The site on this cupin domain-containing protein from Hyphomicrobiales posed a mixed chemical problem: a binder had to cover aromatic and aliphatic side chains on a set of strands while also accommodating the charges and polar backbone around them. All structures here were modelled, and computation, not measurement, decided whether a mutation strengthened binding, weakened it or left it alone.

Target sequence: MPANCTRVVDSAVGCPEIPIIVGSGNARVVMWPGNNAQFRTFQIITLTAGARTIRLHHGSDAVYYVMSGAGSIVDLVSSEVFPLAEGAMVHIDAGDAYEFRAGDHQDFKILGGPCPADESLYADLAFPEGQ

Starting minibinder: DEMEREAERFKESMDGEVLESELERFRDEDGNEVVRVRIRMRFREVDESKLIRIVSFMMLMLYLMRQAGYSGIFLRLQKDGNTVLIVIQAVRRH

Here is the predicted structure of the unmutated complex.
């Protein structure tokens, strides 16, 4: 079977949330070690206007795609702010710290995560039996 | 090669028409090894599920490139209506 990229996971229902949002929104884990995704992991991060993520950093690279809306990513080492709009791709090198911020007047929806998994993201989640 | 196999598997698993598909390995002017995957596909519809599958494939390629010692990763996903261009490129010092 091709890697779990070909398995259907209903991203709209049943995905657990991880506590990485400051303000309004959520981060739902779609592919993660809890459903046997060890190297291609990602969340759907939804930030309402004015919200942001916490500081994020991983021992692995991370990749994100802006599904809708607009916002920014902040390089937390340099404090540089890069605007992001629908269709943007983001690659973060392993070890770099970052955060996403929604713009003032619109929601910001992002798909992505570390590859391979950053187990620390899932500290509050229970793994399904058989793990 | 695993990158080639996974790129073929991705194209076969998707319900779209492949318009362009290249996996190239070459040396640049400085002797660095470059690997580039470039795929253009047309779909009936590009919905959230399709985007998840495309980004998941791009993550796999990035991982494989990192495992092979490549760096300088470049990623592009360009959507124009129902046509998607996917580019993953990296370099490895000679």
């Amino acid at each position: 079977m091709p890697a779990n990229c070909t398995r259907v996971v209903d991203s709209a229902v049943g995905c657990p949330e991880i506590p990485i949002i400051v303000g309004s929104g959520n981060a739902r884990v779609v592919m993660w070690p809890g459903n046997n995704a060890q190297f291609r992991t990602f969340q759907i991060i939804t930030l309402t206007a004015g919200a942001r993520t916490i500081r994020l950093h991983h021992g692995s690279d991370a990749v994100y795609y802006v599904m809708s809306g607009a916002g920014s990513i902040v390089d937390l080492v340099s404090s540089e702010v890069f605007p992001l709009a629908e269709g943007a791709m983001v690659h973060i090198d392993a070890g770099d710290a970052y955060e996403f911020r929604a713009g003032d007047h619109q929601d910001f929806k992002i798909l992505g995560g570390p590859c391979p998994a950053d187990e620390s993201l899932y500290a509050d989640l229970a793994f399904p039996e058989g793990q | 090669d695993e990158m080639e196999r996974e790129a073929e598997r991705f194209k076969e698993s998707m319900d779209g028409e492949v318009l362009e598909s290249e996996l190239e390995r070459f040396r640049d002017e400085d002797g660095n090894e470059v690997v580039r995957v470039r795929i253009r596909m047309r779909f009936r519809e590009v919905d959230e599920s399709k985007l998840i599958r495309i980004v998941s494939f791009m993550m796999l390629m990035l991982y494989l490139m990192r495992q092979a010692g490549y760096s300088g990763i470049f990623l592009r996903l360009q959507k124009d209506g129902n046509t998607v261009l996917i580019v993953i490129q990296a370099v490895r010092r000679h």

The 94-residue binder laid its second helix across the site, from E48 near target K109 to R66 near target D61 and D93. Alongside the helix, binder I73 in a loop met target H91, while L75 and L77 on the binder's third strand covered target V63, Y65 and M89.

## Variant 1: R66V

R66V lowered predicted affinity relative to the starting design. The arginine, on the second helix, had formed salt bridges with target D61 and D93, whereas the short, uncharged valine found no lasting partner. Binder L62 also lost contact with target D61. Removing the charge pairing was the likely cost.

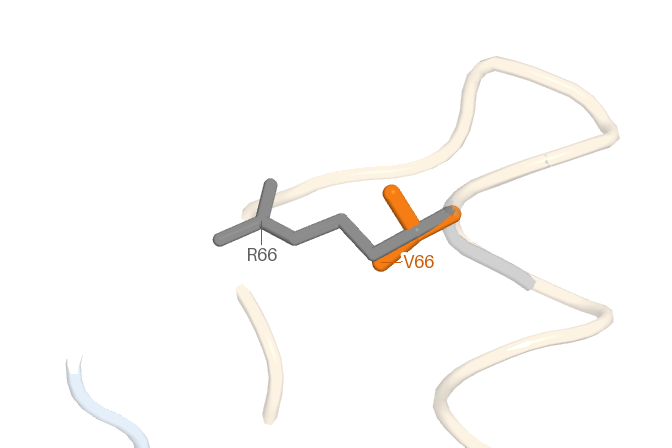
R66V, with the old binder overlaid on the new pose, the old side chain gray and the new orange; target residues, otherwise blue, are too distant to be drawn. Dashes in these pictures mark polar contacts in a single prediction; the text goes by what most predictions agree on, which may be fewer bonds.

## Variant 2: M58I

With M58I, predicted affinity was essentially unchanged. Methionine and isoleucine both rested against target M89 from the second helix, suggesting that either hydrophobic shape could serve there. The starting sequence remained the working design.

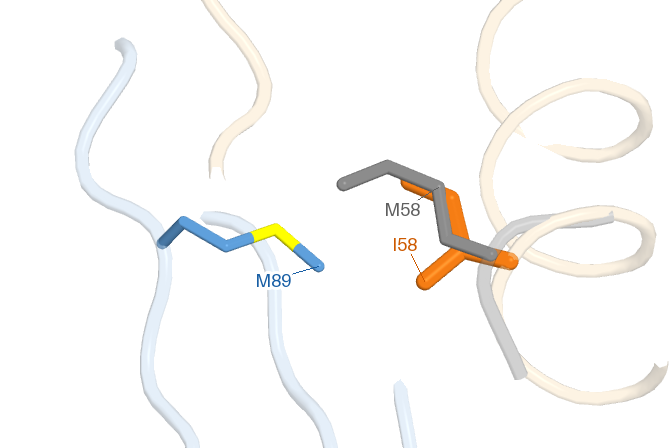
M58I beside target M89.

## Variant 3: R66S

R66S brought a predicted loss and was dropped. Serine gave up the salt bridges to target D61 and D93 and made no stable contact in their place. Since a small polar residue and a small nonpolar one had both fallen short, arginine's reach and positive charge seemed to be what counted.

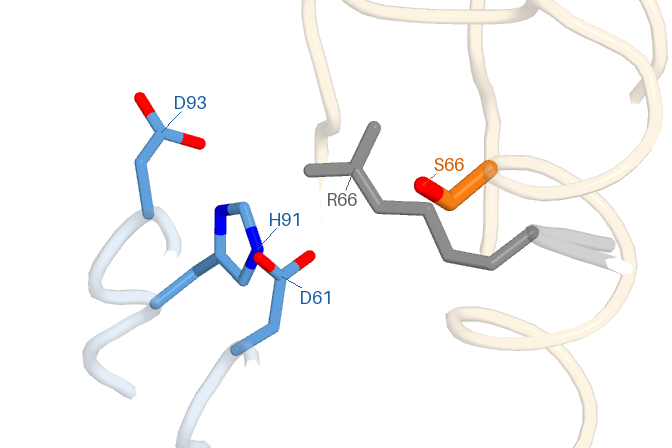
R66S with target D61, H91 and D93.

## Variant 4: S56M

S56M left predicted affinity about where it was. The serine, midway along the second helix, had only grazed target R40 and F42; methionine packed against both and reached target M31. The added contact brought no clear benefit, perhaps because ordering a flexible side chain has its own cost, and serine stayed.

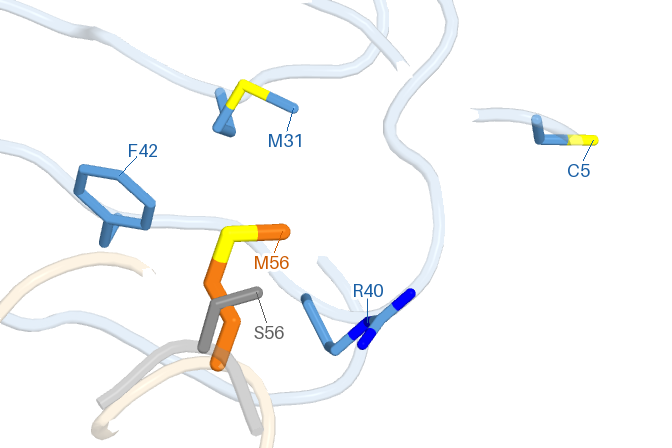
S56M among target C5, M31, R40 and F42.

## Variant 5: I52Y/M59V

Predicted affinity decreased sharply with I52Y/M59V, and the binder could no longer be placed reliably. On the second helix, I52 had touched target F42 and L111, while M59 had reached in among target R40, T41, F42, V63, G112, G113 and C115. Tyrosine may have crowded the first site, or valine underfilled the second, but this variant could not separate the effects.

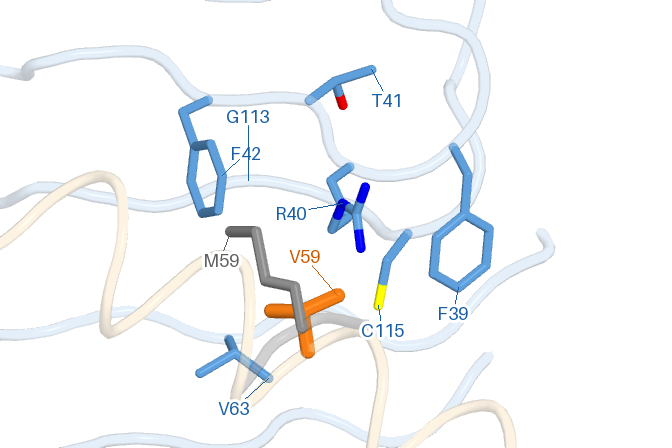
M59V with target F39, R40, T41, F42, V63, G113 and C115.

## Variant 6: L62T

L62T increased predicted affinity and became the working design. Leucine at this helix position had lain against target D61 and H91, whereas threonine contacted target V63. A smaller, partly polar residue plausibly suited the boundary between the acidic loop and the hydrophobic strand, offering a methyl group to the valine without pressing a large nonpolar side chain against a carboxylate.

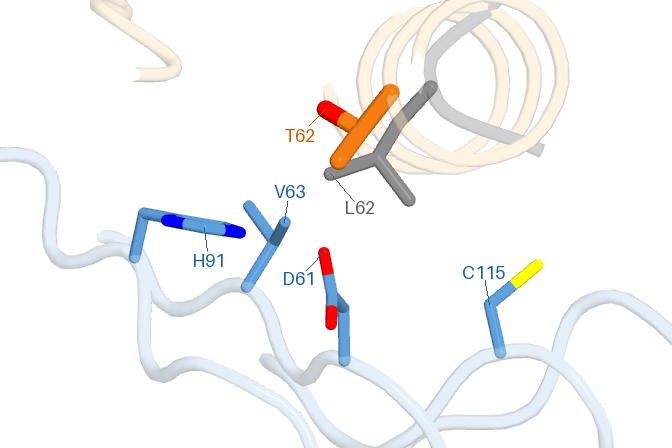
L62T with target D61, V63, H91 and C115.

## Variant 7: V55M/L77V

V55M/L77V gave a large predicted loss against the new working design. Binder V55 on the helix had touched target Y65 and L111, and L77 on the third strand had touched target Y65 and M89. Lengthening one and shortening the other may have spoiled their shared fit around the tyrosine, though no trustworthy complex emerged to show it.

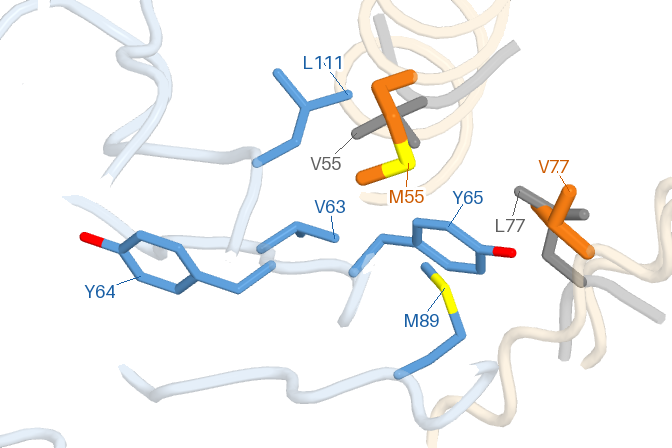
V55M/L77V with target V63, Y64, Y65, M89 and L111.

## Variant 8: L60F/R76E

Predicted affinity was higher with L60F/R76E, and both mutations were carried forward. On the helix, phenylalanine kept leucine's contacts with target F39 and R40; on the strand, position 76 only brushed target M89 before and after. Elsewhere, E6 on the binder's first helix gained a salt bridge to target R40, and binder Y63 regained a contact with target C115 seen in the starting design.

An aromatic ring can pack well against both phenylalanine and arginine, which offered one explanation. The charge reversal at 76 could also have acted indirectly, however, and neither mutation was tried alone.

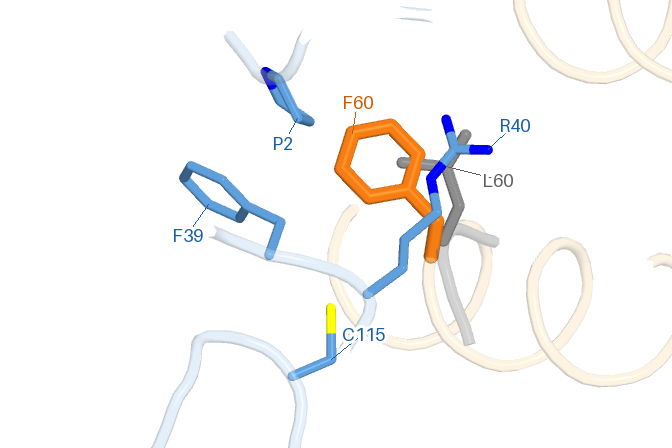
L60F with target P2, F39, R40 and C115.

## Variant 9: Y63M

Y63M caused a steep decrease in predicted affinity. Methionine at this helix position touched the same target loop residues as tyrosine had, F39, C115 and P116, so the contacts alone did not explain the result. A flat, rigid ring may have fitted against phenylalanine and proline in a way that a flexible chain could not.

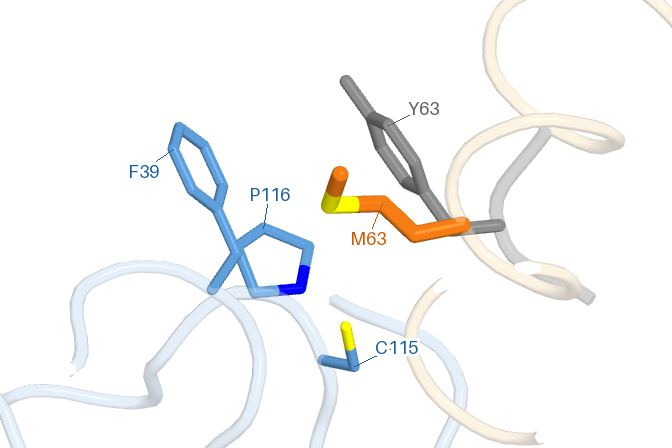
Y63M against target F39, C115 and P116.

## Variant 10: L75I

With L75I, predicted affinity was lower, and leucine was retained. Isoleucine preserved the strand's contacts with target V63 and M89 and added target H91, but binder M59 lost touch with target G113. Moving the side chain's branch point toward the backbone may have shifted how the neighbouring helix was seated.

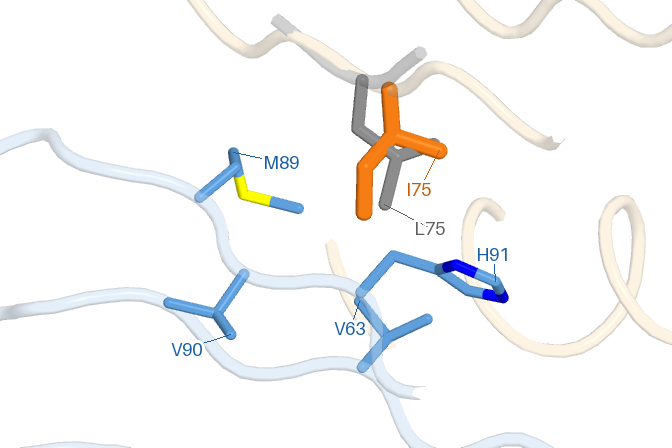
L75I with target V63, M89, V90 and H91.

## Variant 11: M59Q

M59Q produced a predicted gain and joined the working design. Methionine had been packing against target R40, F42, G112, G113 and C115. Glutamine hydrogen-bonded to the backbone of target T41 and G113 while contacting target V63 and C115, and binder V55 lost its contact with target L111.

This pocket offered polar main-chain groups among its hydrophobic side chains. Glutamine has roughly methionine's reach but ends in an amide, and satisfying those groups probably outweighed the packing given up.

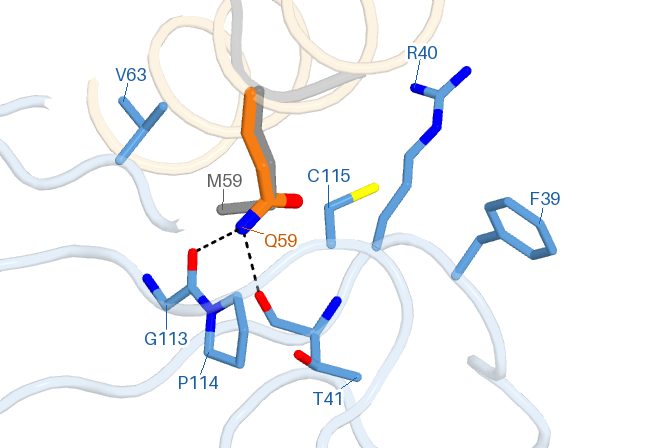
M59Q among target F39, R40, T41, V63, G113, P114 and C115.

## Variant 12: E48A

Predicted affinity fell far below that of the updated working design with E48A. The glutamate, early in the second helix, had paired with target K109 and lain against target M67; alanine held neither, and binder L51 also lost M67.

Other contacts appeared, with binder I52, Q59 and T62 meeting target L111, F42 and D61 respectively, and binder R9 no longer sat near the like charge of target R40. These did not compensate, suggesting that the glutamate anchored this end of the helix.

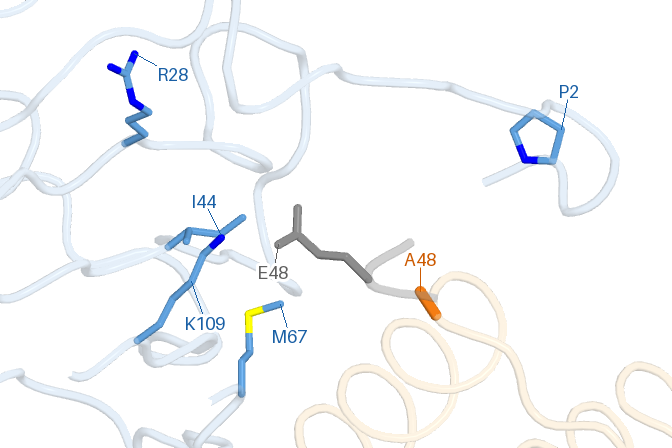
E48A with target P2, R28, I44, M67 and K109.

## Variant 13: E48W/Q59W

E48W/Q59W led to a large predicted loss, with no dependable binding mode. The mutations removed both the salt bridge to target K109 and the amide that bonded to the backbone of target T41 and G113. Losing E48 had already proved costly, so the harm done by tryptophan's bulk at 59 remained uncertain.

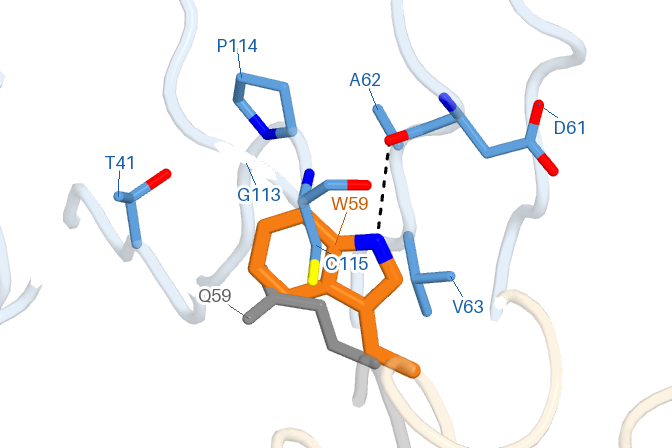
Q59W with target T41, D61, A62, V63, G113, P114 and C115.

## Variant 14: Q59Y/Y63M

For Q59Y/Y63M, predicted affinity was much lower, and the binder's position became uncertain. A bulky ring replaced the glutamine that had bonded to the target backbone, while the ring against target F39, C115 and P116 was removed. Y63M alone had caused a large loss, so this said little about tyrosine at 59.

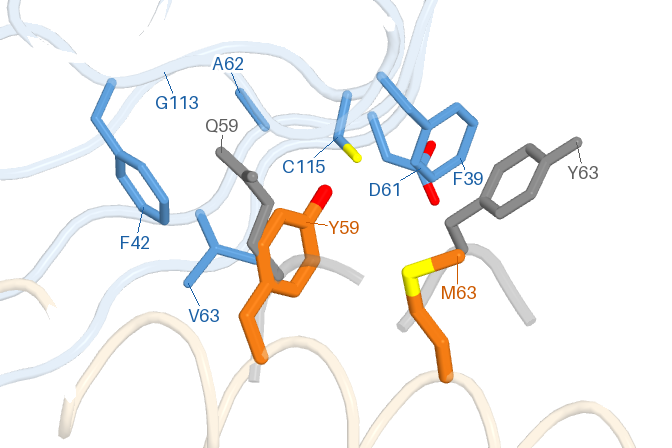
Q59Y/Y63M with target F39, F42, D61, A62, V63, G113 and C115.

## Variant 15: R66Y/L77F

R66Y/L77F greatly decreased predicted affinity and left no convincing model of the complex. Tyrosine could not reproduce arginine's salt bridges to target D61 and D93, in keeping with the earlier losses at 66. Phenylalanine may also have been too large for leucine's place against target Y65 and M89, but its effect was not isolated.

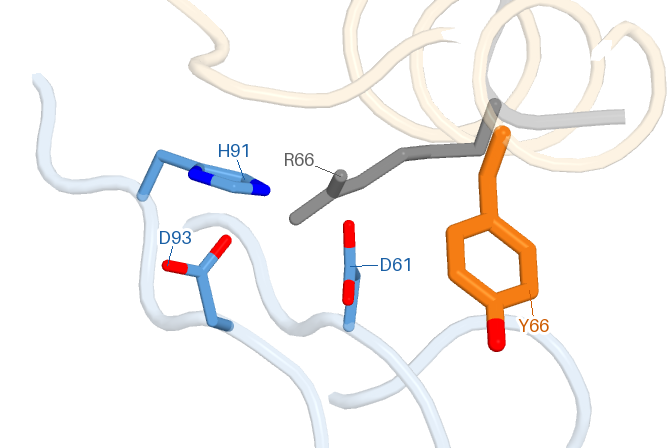
R66Y near target D61, H91 and D93.

## Variant 16: Y63V/L77Y

Y63V/L77Y resulted in a severe predicted loss. Valine was probably too short to span target F39, C115 and P116, and tyrosine at 77 brought bulk and a hydroxyl to leucine's site on target Y65 and M89. The binder could not be positioned with confidence, and either mutation or both may have been responsible.

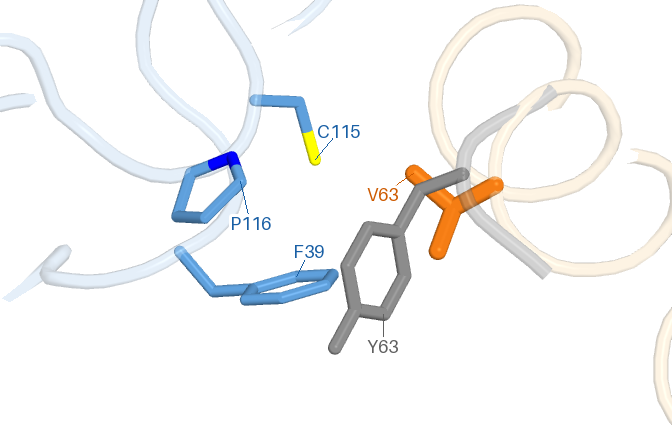
Y63V with target F39, C115 and P116.

## Variant 17: I52Y

On its own, I52Y lowered predicted affinity. Tyrosine kept isoleucine's contact with target F42 and extended to target V30 and M31, but binder S56 came away from F42. The larger ring may have propped the helix off the surface, so that touching more of the target made for a poorer fit.

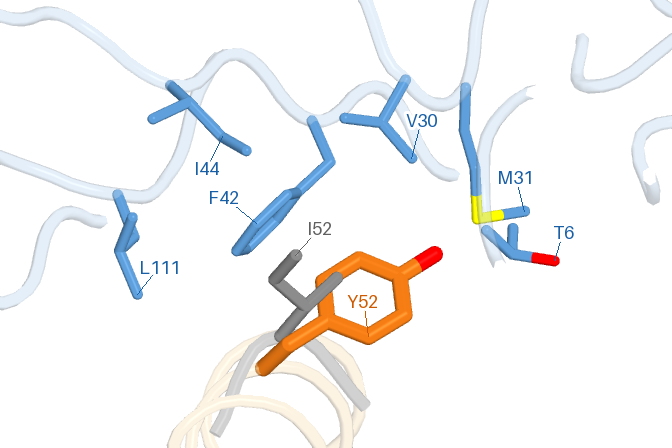
I52Y among target T6, V30, M31, F42, I44 and L111.

## Variant 18: Q59M/T62L

Q59M/T62L, which restored the starting residues at both positions, decreased predicted affinity sharply. Methionine packed among target R40, F42, V63, G113 and C115 without the backbone hydrogen bonds, and leucine returned to target D61 and H91.

Among other shifts, binder E48 gained a hydrogen bond to target S11, while binder L51 and R66 lost their packing against target M67 and D61 respectively. The result agreed with the separate gains from L62T and M59Q, and both were kept.

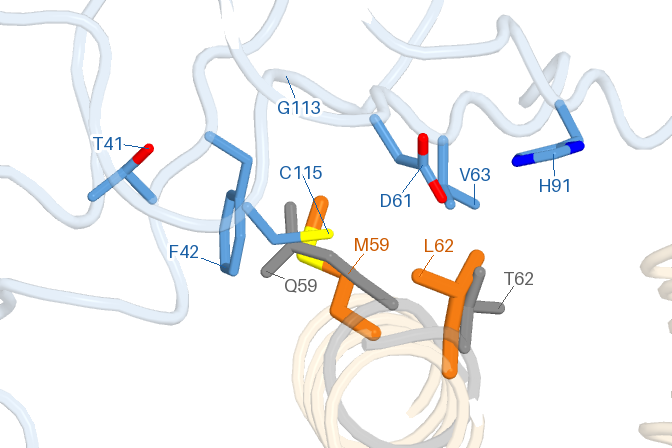
Q59M/T62L with target T41, F42, D61, V63, H91, G113 and C115.

## Variant 19: M58R

Predicted affinity was far lower with M58R, and no reliable bound arrangement was found. Methionine had rested on target M89, where isoleucine had earlier served about as well. The position apparently tolerated a change of hydrophobic shape but not a long, charged side chain, which would be costly to strip of water.

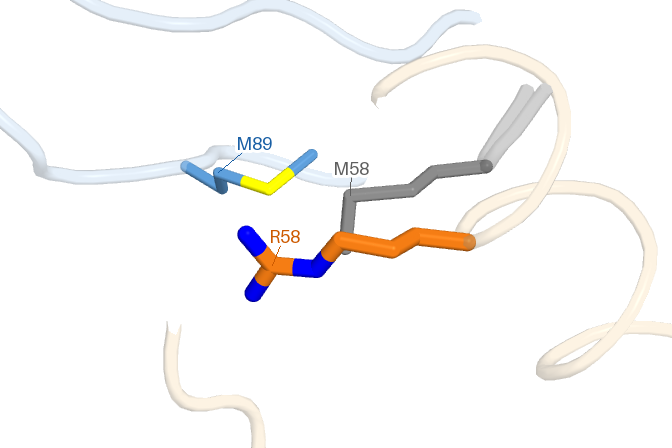
M58R beside target M89.

## The final design

The best design was variant 11, which carried M59Q/L60F/T62 in its interface helix, the threonine coming from L62T, and R76E in its third strand. Its predicted affinity was far higher than that of the starting design, and its interface was modelled with confidence.

Final sequence: DEMEREAERFKESMDGEVLESELERFRDEDGNEVVRVRIRMRFREVDESKLIRIVSFMQFMTYLMRQAGYSGIFLELQKDGNTVLIVIQAVRRH

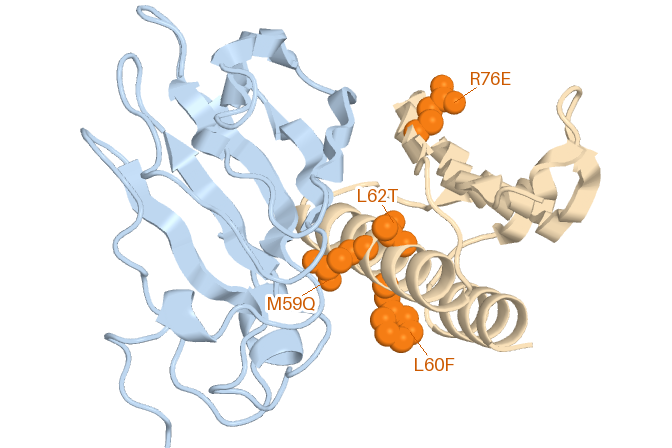
The final complex, with the target pale blue, the binder pale orange and side chains that differ from the start as orange spheres.

## What this target wants

The predictions favored a largely hydrophobic helix face held by complementary charges at both ends: glutamate at 48 for target K109, and arginine at 66 for target D61 and D93. Between them, they favored glutamine at 59, bonding to the backbone of target T41 and G113, threonine over leucine at 62, and tyrosine at 63 against target F39, C115 and P116. Phenylalanine at 60 and glutamate at 76 were supported only as a pair.

Over the target's strands, moderately sized nonpolar residues fared best: isoleucine at 52, methionine or isoleucine at 58, and leucine at 75. Binder V55 and L77 covered target Y65, though they were changed only in double mutants. The predictions disfavored removing either end charge, replacing the ring at 63, putting tyrosine at 52 or placing arginine at 58. Extra contact alone did not raise predicted affinity; matching each side chain to its local chemistry appeared to matter more.